A lone phenylalanine, set in a strand between an isoleucine and an arginine, was the most distinctive residue of the site examined here. The target was a bacterial organic solvent tolerance-like N-terminal domain-containing protein, possibly represented by just one of its domains, and the binder was an 86-residue minibinder. All structures and binding outcomes were predicted computationally, and none was measured.

The target sequence was: MEARKKENLVIFRGDVVAQQKDYTLYSRELHVYYADGQEIKEMIATGDVRIVQSDKVATGEKAVYTKVNRAVVLTGNPQVEQDCDVVKGEKIIIYLDEDKSVVEGSGDNRVTVIMHPKDEKTKAKCR

The starting binder sequence was: MSKIAEIYFTDPEDGKEYRLEIYLDEDEDGDLYGEVILYDEDDNELDVDQYGPIENFPELLEYVFEKYVGRGLNFEDLFFILIRLN

Predicted structure:
């Protein structure tokens, strides 16, 4: 018989607001998984997820942050809005250290869009 | 009262798993109070603690982490996040 070790978990419910750098996350729930060294390994946000950085607003049903990738993966009808442009996809990846968001299409991957903050304006290509 | 957090941890002294349930309530005067319930892995209630009045939820979490730090609950990064959850 193999005993399975459970991971450490903190669950927050209600009107969750979490901040890191210039990102603000809003959700109904936040699950925080931490390792034996007391470091956050993974965070999962669910319920009307909104991620705001300056003029960039990303929304979806679920967001997963991993420390290994230092990135947030947003799914569940995800979209990102910047400068009145709205881009929708199957998955949006927000790279926290690089200040960029990548919007990916379905499994056959018809369109990939890369978006940057306004400080260095780059016109995103949609679809 | 509304359950606003659940914390799962393993106590290094006995190697057993525990669960904290944290409830928040507001009385008629608008004062916030917390209730913290400790369960073992078989859902036996081991402790009930009430704390308040508090100014906000992060204050309640700081109290809980300090109370249980010697039992394996140590979350420096979480304090940074929890202060901004409200």
């Amino acid at each position: 018989m193999e005993a399975r070790k459970k991971e450490n978990l903190v669950i927050f419910r209600g009107d969750v607001v979490a901040q890191q750098k210039d990102y603000t996350l809003y959700s109904r729930e936040l699950h925080v998984y931490y390792a034996d060294g007391q470091e956050i390994k993974e965070m999962i946000a669910t319920g009307d997820v909104r991620i705001v950085q300056s003029d960039k607003v990303a929304t979806g049903e679920k967001a997963v942050y991993t420390k290994v990738n230092r990135a947030v993966v947003l799914t569940g009808n995800p979209q990102v809005e910047q400068d009145c442009d709205v881009v929708k996809g199957e998955k949006i990846i927000i790279y926290l250290d690089e200040d960029k968001s990548v919007v990916e299409g379905s499994g056959d991957n018809r369109v990939t869009v890369i978006m940057h903050p306004k400080d260095e304006k780059t016109k995103a290509k949609c679809r | 009262m509304s359950k606003i957090a659940e914390i799962y941890f393993t106590d290094p002294e006995d190697g057993k798993e525990y669960r904290l349930e944290i409830y928040l309530d507001e009385d008629e005067d608008g004062d916030l109070y917390g209730e913290v319930i400790l369960y073992d892995e078989d859902d036996n209630e081991l402790d009930v603690d009430q704390y308040g009045p508090i100014e906000n939820f992060p204050e309640l979490l700081e109290y809980v982490f300090e109370k249980y730090v010697g039992r394996g609950l140590n979350f420096e990064d979480l304090f940074f996040i929890l202060i901004r959850l409200n």

Each variant was made by editing the parent, meaning the best binder obtained up to that point.

Isoleucine in place of Tyr8, in the binder's first strand, seemed to leave predicted affinity for the target lower. Neither this variant nor the starting design could be placed reliably on the target, so there were no contacts to explain the difference. The starting design remained the parent.

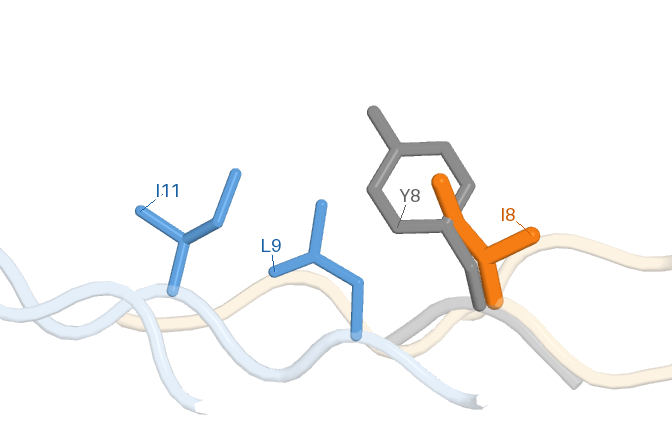
Isoleucine in place of Tyr8 near target Leu9 and Ile11, with the old side chain in gray, the new one in orange and target residues in blue. Only one of the repeated predictions is pictured each time, with dashes for its possible hydrogen bonds; the text follows the consensus of the predictions, so the two can differ.

With phenylalanine in place of Tyr8 and proline in place of Arg71, predicted binding appeared enhanced. The binder now adopted a defined pose, in which Phe8 formed a backbone hydrogen bond with target Leu9 and rested against target Leu9 and Ile11. A ring without a hydroxyl plausibly suited these aliphatic neighbours. Pro71 made no lasting contact with the target but may have stiffened its loop, so neither edit could be credited alone. Both were carried forward.

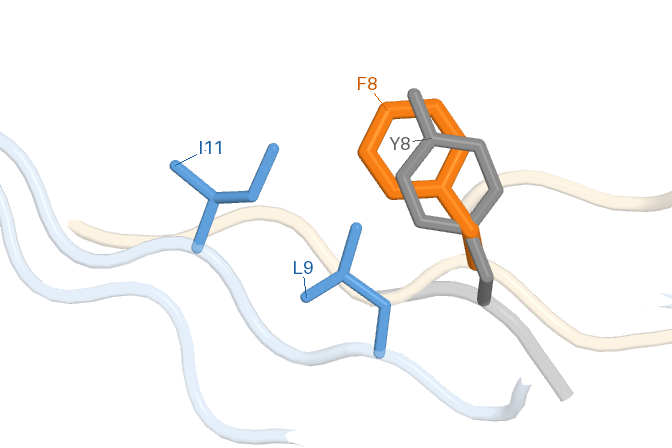
Phenylalanine in place of Tyr8, beside target Leu9 and Ile11.

For arginine in place of Leu82, in the fifth strand, computed affinity was classed as compromised. Leu82 had shared a backbone hydrogen bond with target Val17, whereas the variant had no dependable pose. A long, charged side chain may have been hard to accommodate along this valine-bearing stretch of the target, and the edit was discarded.

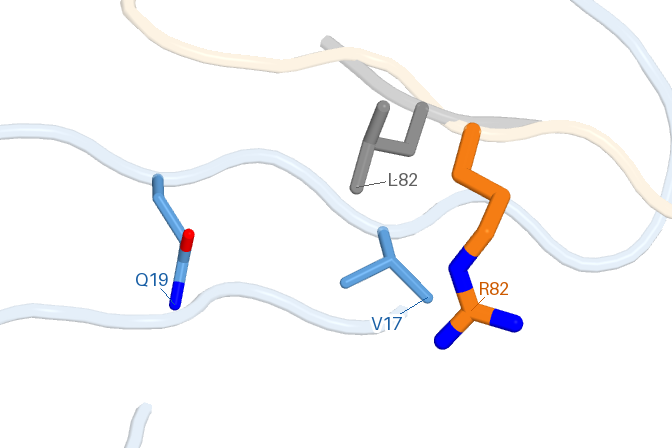
Arginine in place of Leu82, with target Val17 and Gln19.

Aspartate in place of Glu17, together with isoleucine in place of Phe79, seemed to leave modelled affinity about where it was. In the second strand, a glancing contact with target Lys6 gave way to one with target Lys5. In the fifth, Phe79 had lain against target Gln19 and Gln20, while isoleucine only grazed target Gln19, Ile40 and Met43. Preserving the acidic and nonpolar character of the two positions may have made the pair tolerable. The parent was retained.

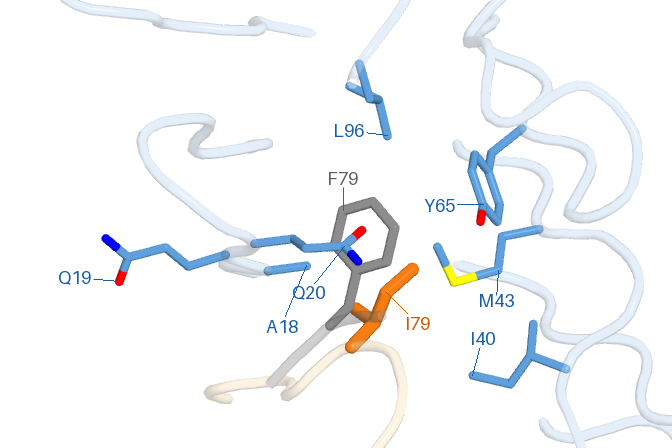
Isoleucine in place of Phe79, with target residues including Gln19, Gln20, Ile40 and Met43.

With leucine in place of Glu6, predicted binding appeared greatly diminished. Glu6, in the first strand, had paired its backbone with target Ile11 and formed a salt bridge with target Arg13. The variant could no longer be positioned with confidence, perhaps because leucine offered the arginine no polar partner, and it was set aside.

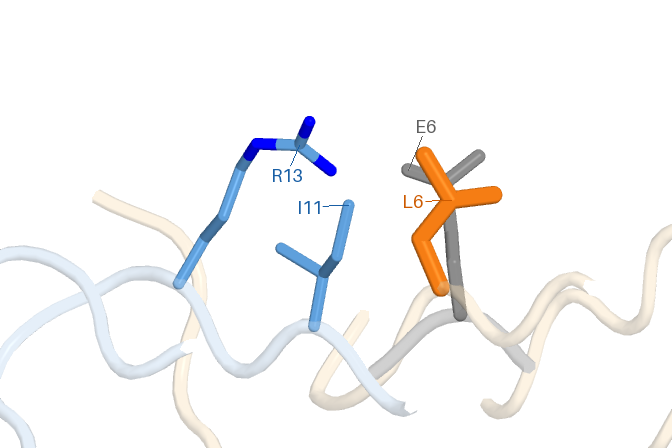
Leucine in place of Glu6, with the variant laid onto the parent's pose beside target Ile11 and Arg13.

Expected affinity for glutamine in place of Glu6 was essentially unaltered. Glutamine kept the backbone bond to target Ile11 and replaced the salt bridge to target Arg13 with a hydrogen bond, although binder Asn74 and Leu78 lost their respective contacts with target Gln38 and Ile40. The comparison with leucine suggested that a polar partner for the arginine mattered more than a full charge. The parent kept Glu6.

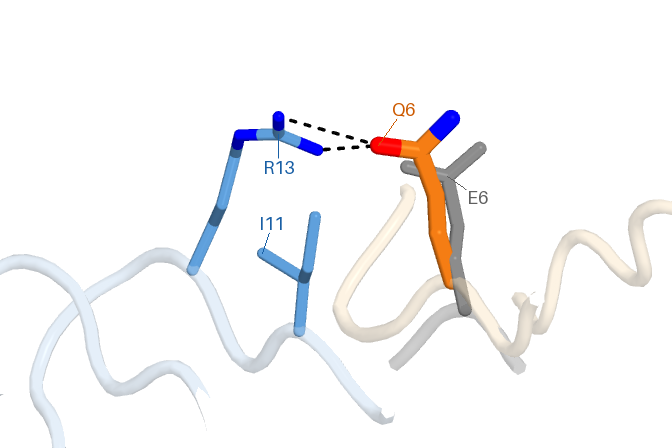
Glutamine in place of Glu6, beside target Ile11 and Arg13.

Phenylalanine in place of both Leu73 and Leu78 seemed to leave computed affinity higher. Both positions lay in the loop before the fifth strand. Leu73 had touched target Tyr34 and Gln38, and Phe73 retained only the latter, while position 78 met target Ile40 before and after. The larger rings may have filled the interface more closely, but they gained no new partners, and this variant did not separate their contributions. Both edits entered the parent.

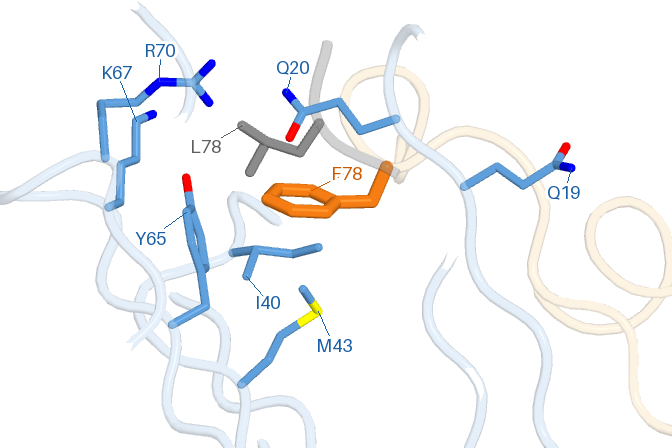
Phenylalanine in place of Leu78, with target residues including Gln20, Ile40, Met43 and Tyr65.

In the presence of valine in place of Leu82, modelled binding appeared sharply diminished. The parent's backbone bond from this position to target Val17 gave way to an uncertain pose. Valine generally favours strands, so its shorter reach or branching close to the backbone seemed a likelier cause than poor strand propensity. The edit was not kept.

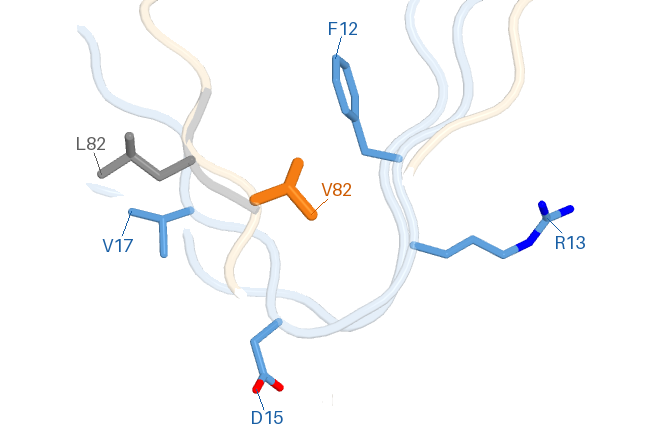
Valine in place of Leu82, with target Phe12, Arg13, Asp15 and Val17.

For valine in place of Leu82 combined with tyrosine in place of Arg84, predicted affinity was severely compromised. Leu82 and the loop residue Arg84 had made backbone bonds with target Val17 and Asp15, respectively, but no reliable arrangement emerged for the variant. Valine alone had already produced a large loss, so the result showed only that tyrosine did not rescue it. Neither edit was retained.

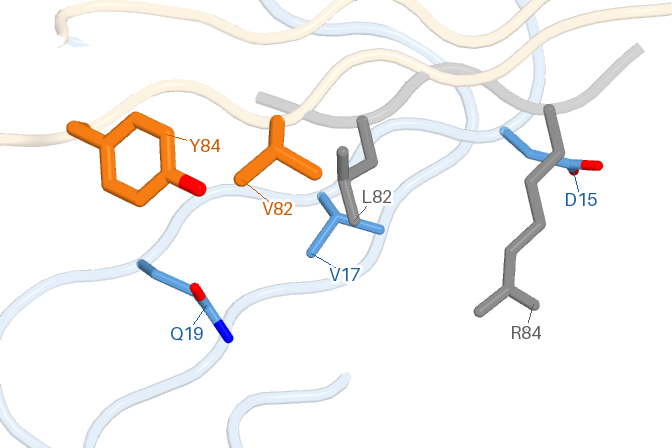
Valine in place of Leu82 and tyrosine in place of Arg84, with target Asp15, Val17 and Gln19.

Threonine in place of Ile81, in the fifth strand, seemed to raise the expected affinity. Isoleucine had leaned on target Phe12, whereas threonine lay against target Val17 and formed a backbone bond with it. The backbone bond to target Gln19 passed from binder Phe80 to Phe79, suggesting that the strand pairing had slipped by one residue. Binder Phe78 also took over the contact with target Gln20 from Phe79, binder Gly15 gained a hydrogen bond to target Lys6, and binder Ala5 left target Phe12. Threonine, a good strand former that tolerates solvent better than isoleucine, may have favoured this new alignment. It was carried forward.

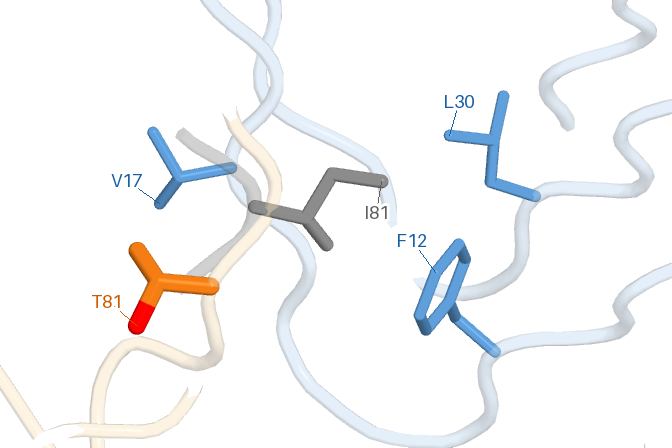
Threonine in place of Ile81, with target Phe12, Val17 and Leu30.

With tyrosine in place of both Phe73 and Asp77, computed binding appeared markedly diminished. In this loop, position 73 exchanged a backbone hydrogen bond to target Gln38 for packing against target Tyr34 and Gln38. Tyr77 settled against target Gln20, which aspartate had only skimmed along with Gln19. Elsewhere, binder Gly15, Phe80 and Ile83 lost their respective contacts with target Lys6, Ile40 and Asp15. The added local packing apparently came at the expense of the wider interface, though neither edit could be singled out, and both were dropped.

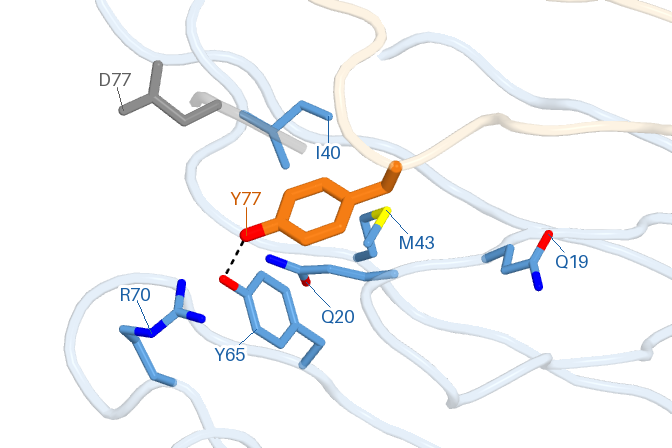
Tyrosine in place of Asp77, with the parent laid onto the variant's pose near target Gln19, Gln20 and Ile40.

Modelled affinity for glycine in place of Thr81 was classed as compromised. The backbone bond to target Val17 survived, but the packing against that residue disappeared with the side chain. Glycine's flexibility may also have loosened the strand. Removing bulk was thus probably not the whole of threonine's advantage over isoleucine, and Thr81 stayed.

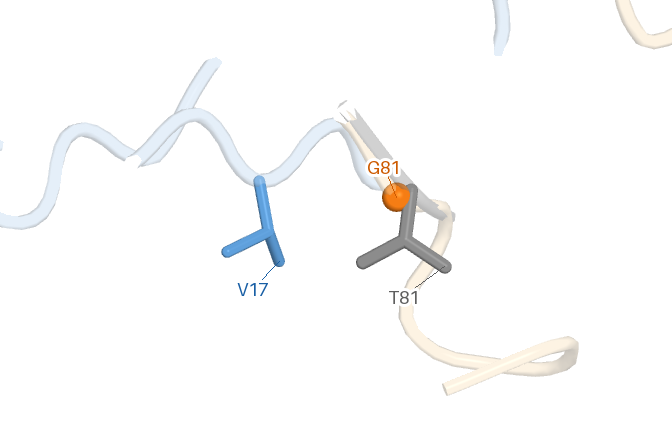
Glycine in place of Thr81, beside target Val17.

Tyrosine in place of Leu82 seemed to leave predicted affinity higher. In this parent, leucine rested only on target Val16, whereas tyrosine extended across target Phe12, Arg13, Gly14 and Val16. The broader coverage apparently outweighed the loss of the hydrogen bond between binder Gly15 and target Lys6. A preference for a large, uncharged side chain also fitted the results with valine and arginine, although those were obtained in earlier parents. Tyr82 was adopted.

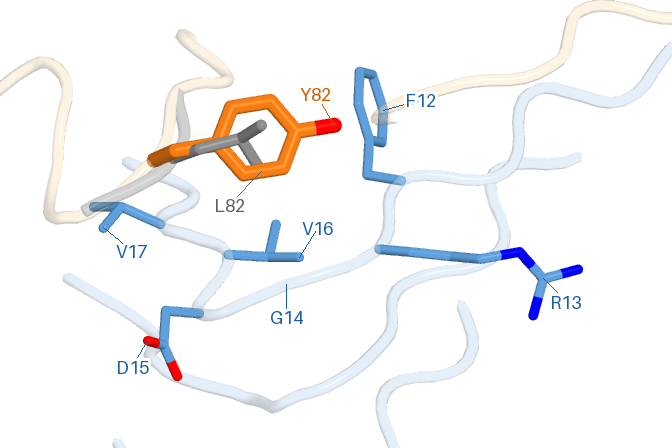
Tyrosine in place of Leu82, with the target segment from Phe12 to Val17.

With phenylalanine in place of Glu6, expected binding appeared diminished. The backbone bond to target Ile11 persisted and the ring lay over target Ile11 and Arg13, but the salt bridge to that arginine was gone. Neither the packing nor a new salt bridge between binder Lys3 and target Asp15 seemed to compensate. This again pointed to a polar side chain at position 6, and the parent was unchanged.

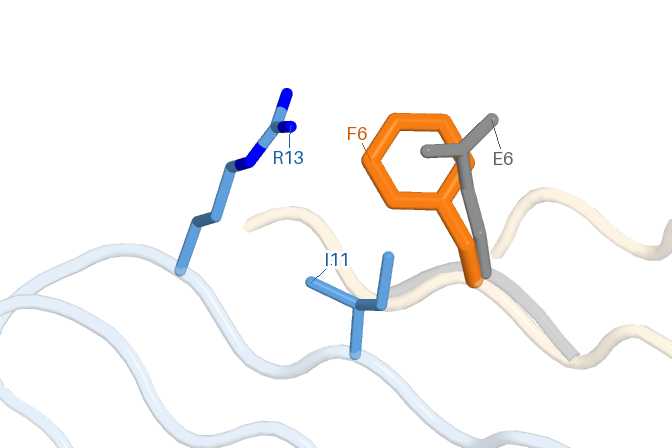
Phenylalanine in place of Glu6, beside target Ile11 and Arg13.

For proline in place of the loop residue Asn74, computed affinity was heavily compromised. Asparagine had only brushed target Gln38 and Glu39, while proline pressed against target Tyr34, Glu39 and Ile40 in a shifted pose. The binder's first strand slid by two residues: Glu6 paired with target Arg13 instead of Ile11, Phe8 paired with target Ile11, Ile7 moved from target Val10 to Phe12, and Ile4 lost its backbone bond to target Arg13. Proline's restricted backbone may have redirected the loop and displaced the binder in this sequence context. The edit was rejected.

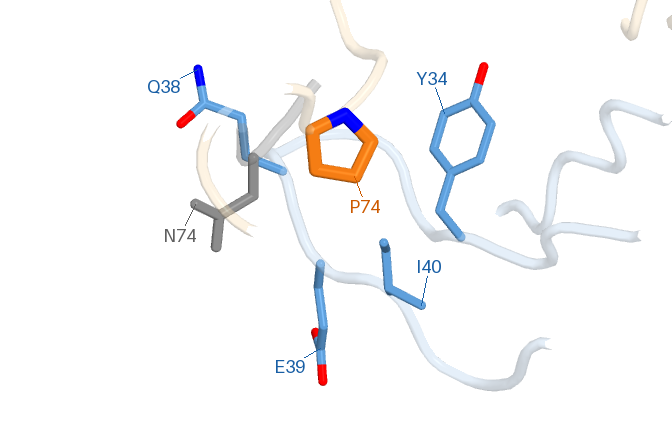
Proline in place of Asn74, with target Tyr34, Gln38, Glu39 and Ile40.

Tyrosine in place of Phe79 seemed to leave modelled affinity far lower. Phe79 had paired its backbone with target Gln19, but the binder shifted, and tyrosine made only marginal contact with target Val86, Val87 and Lys88, outside the site. The contacts did not reveal why one added hydroxyl had so large an effect. Phe79 was kept.

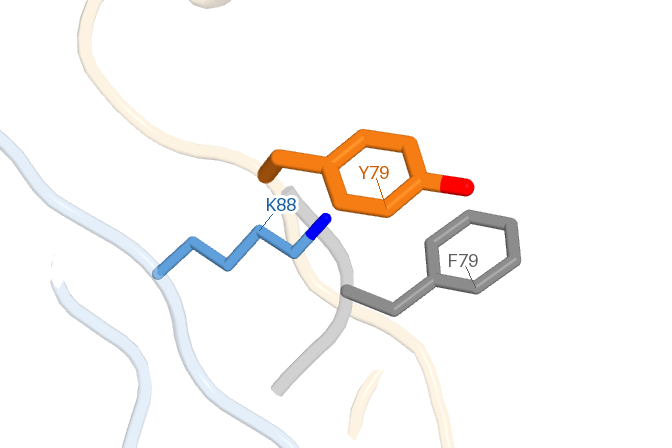
Tyrosine in place of Phe79, with the parent laid onto the variant's pose near target Lys88.

With proline in place of Asn74 and glutamate in place of Ile83, predicted binding appeared largely unaffected. Pro74 now met only target Tyr34, replacing asparagine's light contacts with target Gln38 and Glu39. Just beyond the fifth strand, Glu83 preserved isoleucine's backbone bond to target Asp15 and its packing against target Asp15 and Tyr26. It also reached target Val17, although it brought a negative charge close to the aspartate. Since proline alone had been so costly, glutamate apparently offset it, by means the contacts left unclear. Neither edit was carried forward.

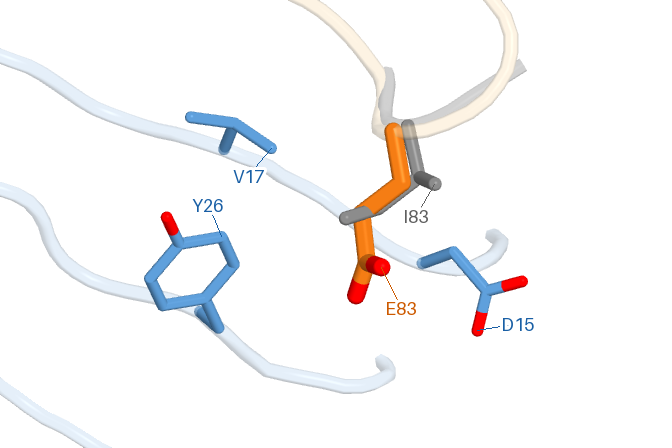
Glutamate in place of Ile83, with target Asp15, Val17 and Tyr26.

Expected affinity for leucine in place of Phe78, a return to the starting residue, was strongly compromised. The ring had spanned target Gln20, Ile40, Met43 and Tyr65, of which leucine reached only Ile40 and Met43. Binder Phe80 also lost its contacts with target Val32, Ile40 and Met43. New packing of binder Ala5 and Ile83 against target Phe12, and a backbone bond from binder Arg84 to target Asp15, did not make up the difference. Tested alone, Phe78 thus appeared both to cover its own patch and to help seat Phe80, and it was retained.

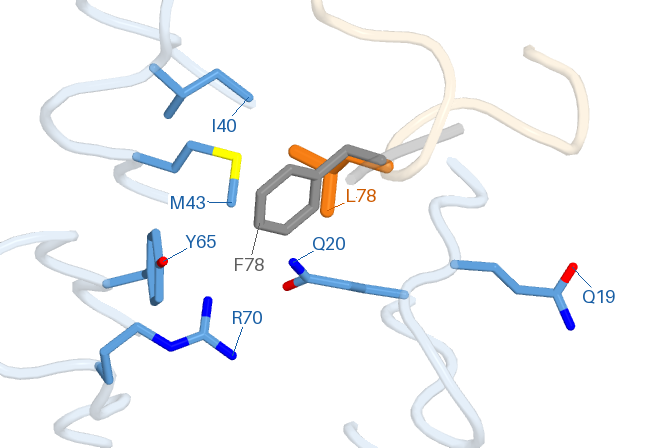
Leucine in place of Phe78, with target residues including Gln20, Ile40, Met43 and Tyr65.

The best design overall was the variant that introduced Tyr82, which also carried Phe8, Pro71, Phe73, Phe78 and Thr81. Its predicted binding was far better than that of the starting design, and its interface was modelled with confidence.

Its sequence was: MSKIAEIFFTDPEDGKEYRLEIYLDEDEDGDLYGEVILYDEDDNELDVDQYGPIENFPELLEYVFEKYVGPGFNFEDFFFTYIRLN

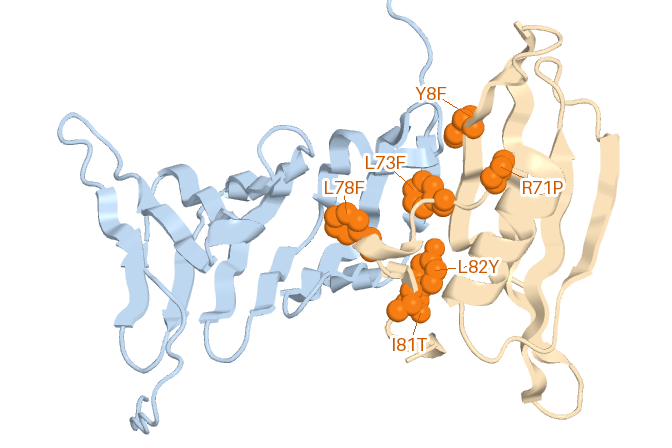
The whole final complex, with the target in pale blue, the binder in pale orange and side chains that differ from the start as orange spheres.

Taken together, the predictions favoured a binder that paired with the target along two strands. On one side, binder Ile4, Glu6 and Phe8 made backbone bonds with target Arg13, Ile11 and Leu9, respectively. On the other, binder Phe79, Thr81 and Ile83 did the same with target Gln19, Val17 and Asp15. Between these pairings, target Phe12 was surrounded by binder Phe57 and Leu61 from the helix, and Phe80 and Tyr82 from the fifth strand. Phe80 also reached a nonpolar surface formed by target Ala18, Leu30, Val32, Ile40 and Met43.

The preferred binder side chains were aromatic rings at positions 78 and 82, a small strand-forming threonine at 81, and glutamate or glutamine at 6 to hydrogen-bond with target Arg13. Phenylalanine at 8 and at 73 was favoured only as part of paired edits. The predictions disfavoured nonpolar residues at 6, isoleucine at 8, leucine at 78, tyrosine at 79, glycine at 81, valine or arginine at 82, tyrosines at 73 and 77 together, and proline at 74 on its own. Extra local packing was generally not favoured where it cost the polar contact with target Arg13, displaced the first strand or drew binder Phe80 away from its nonpolar partners.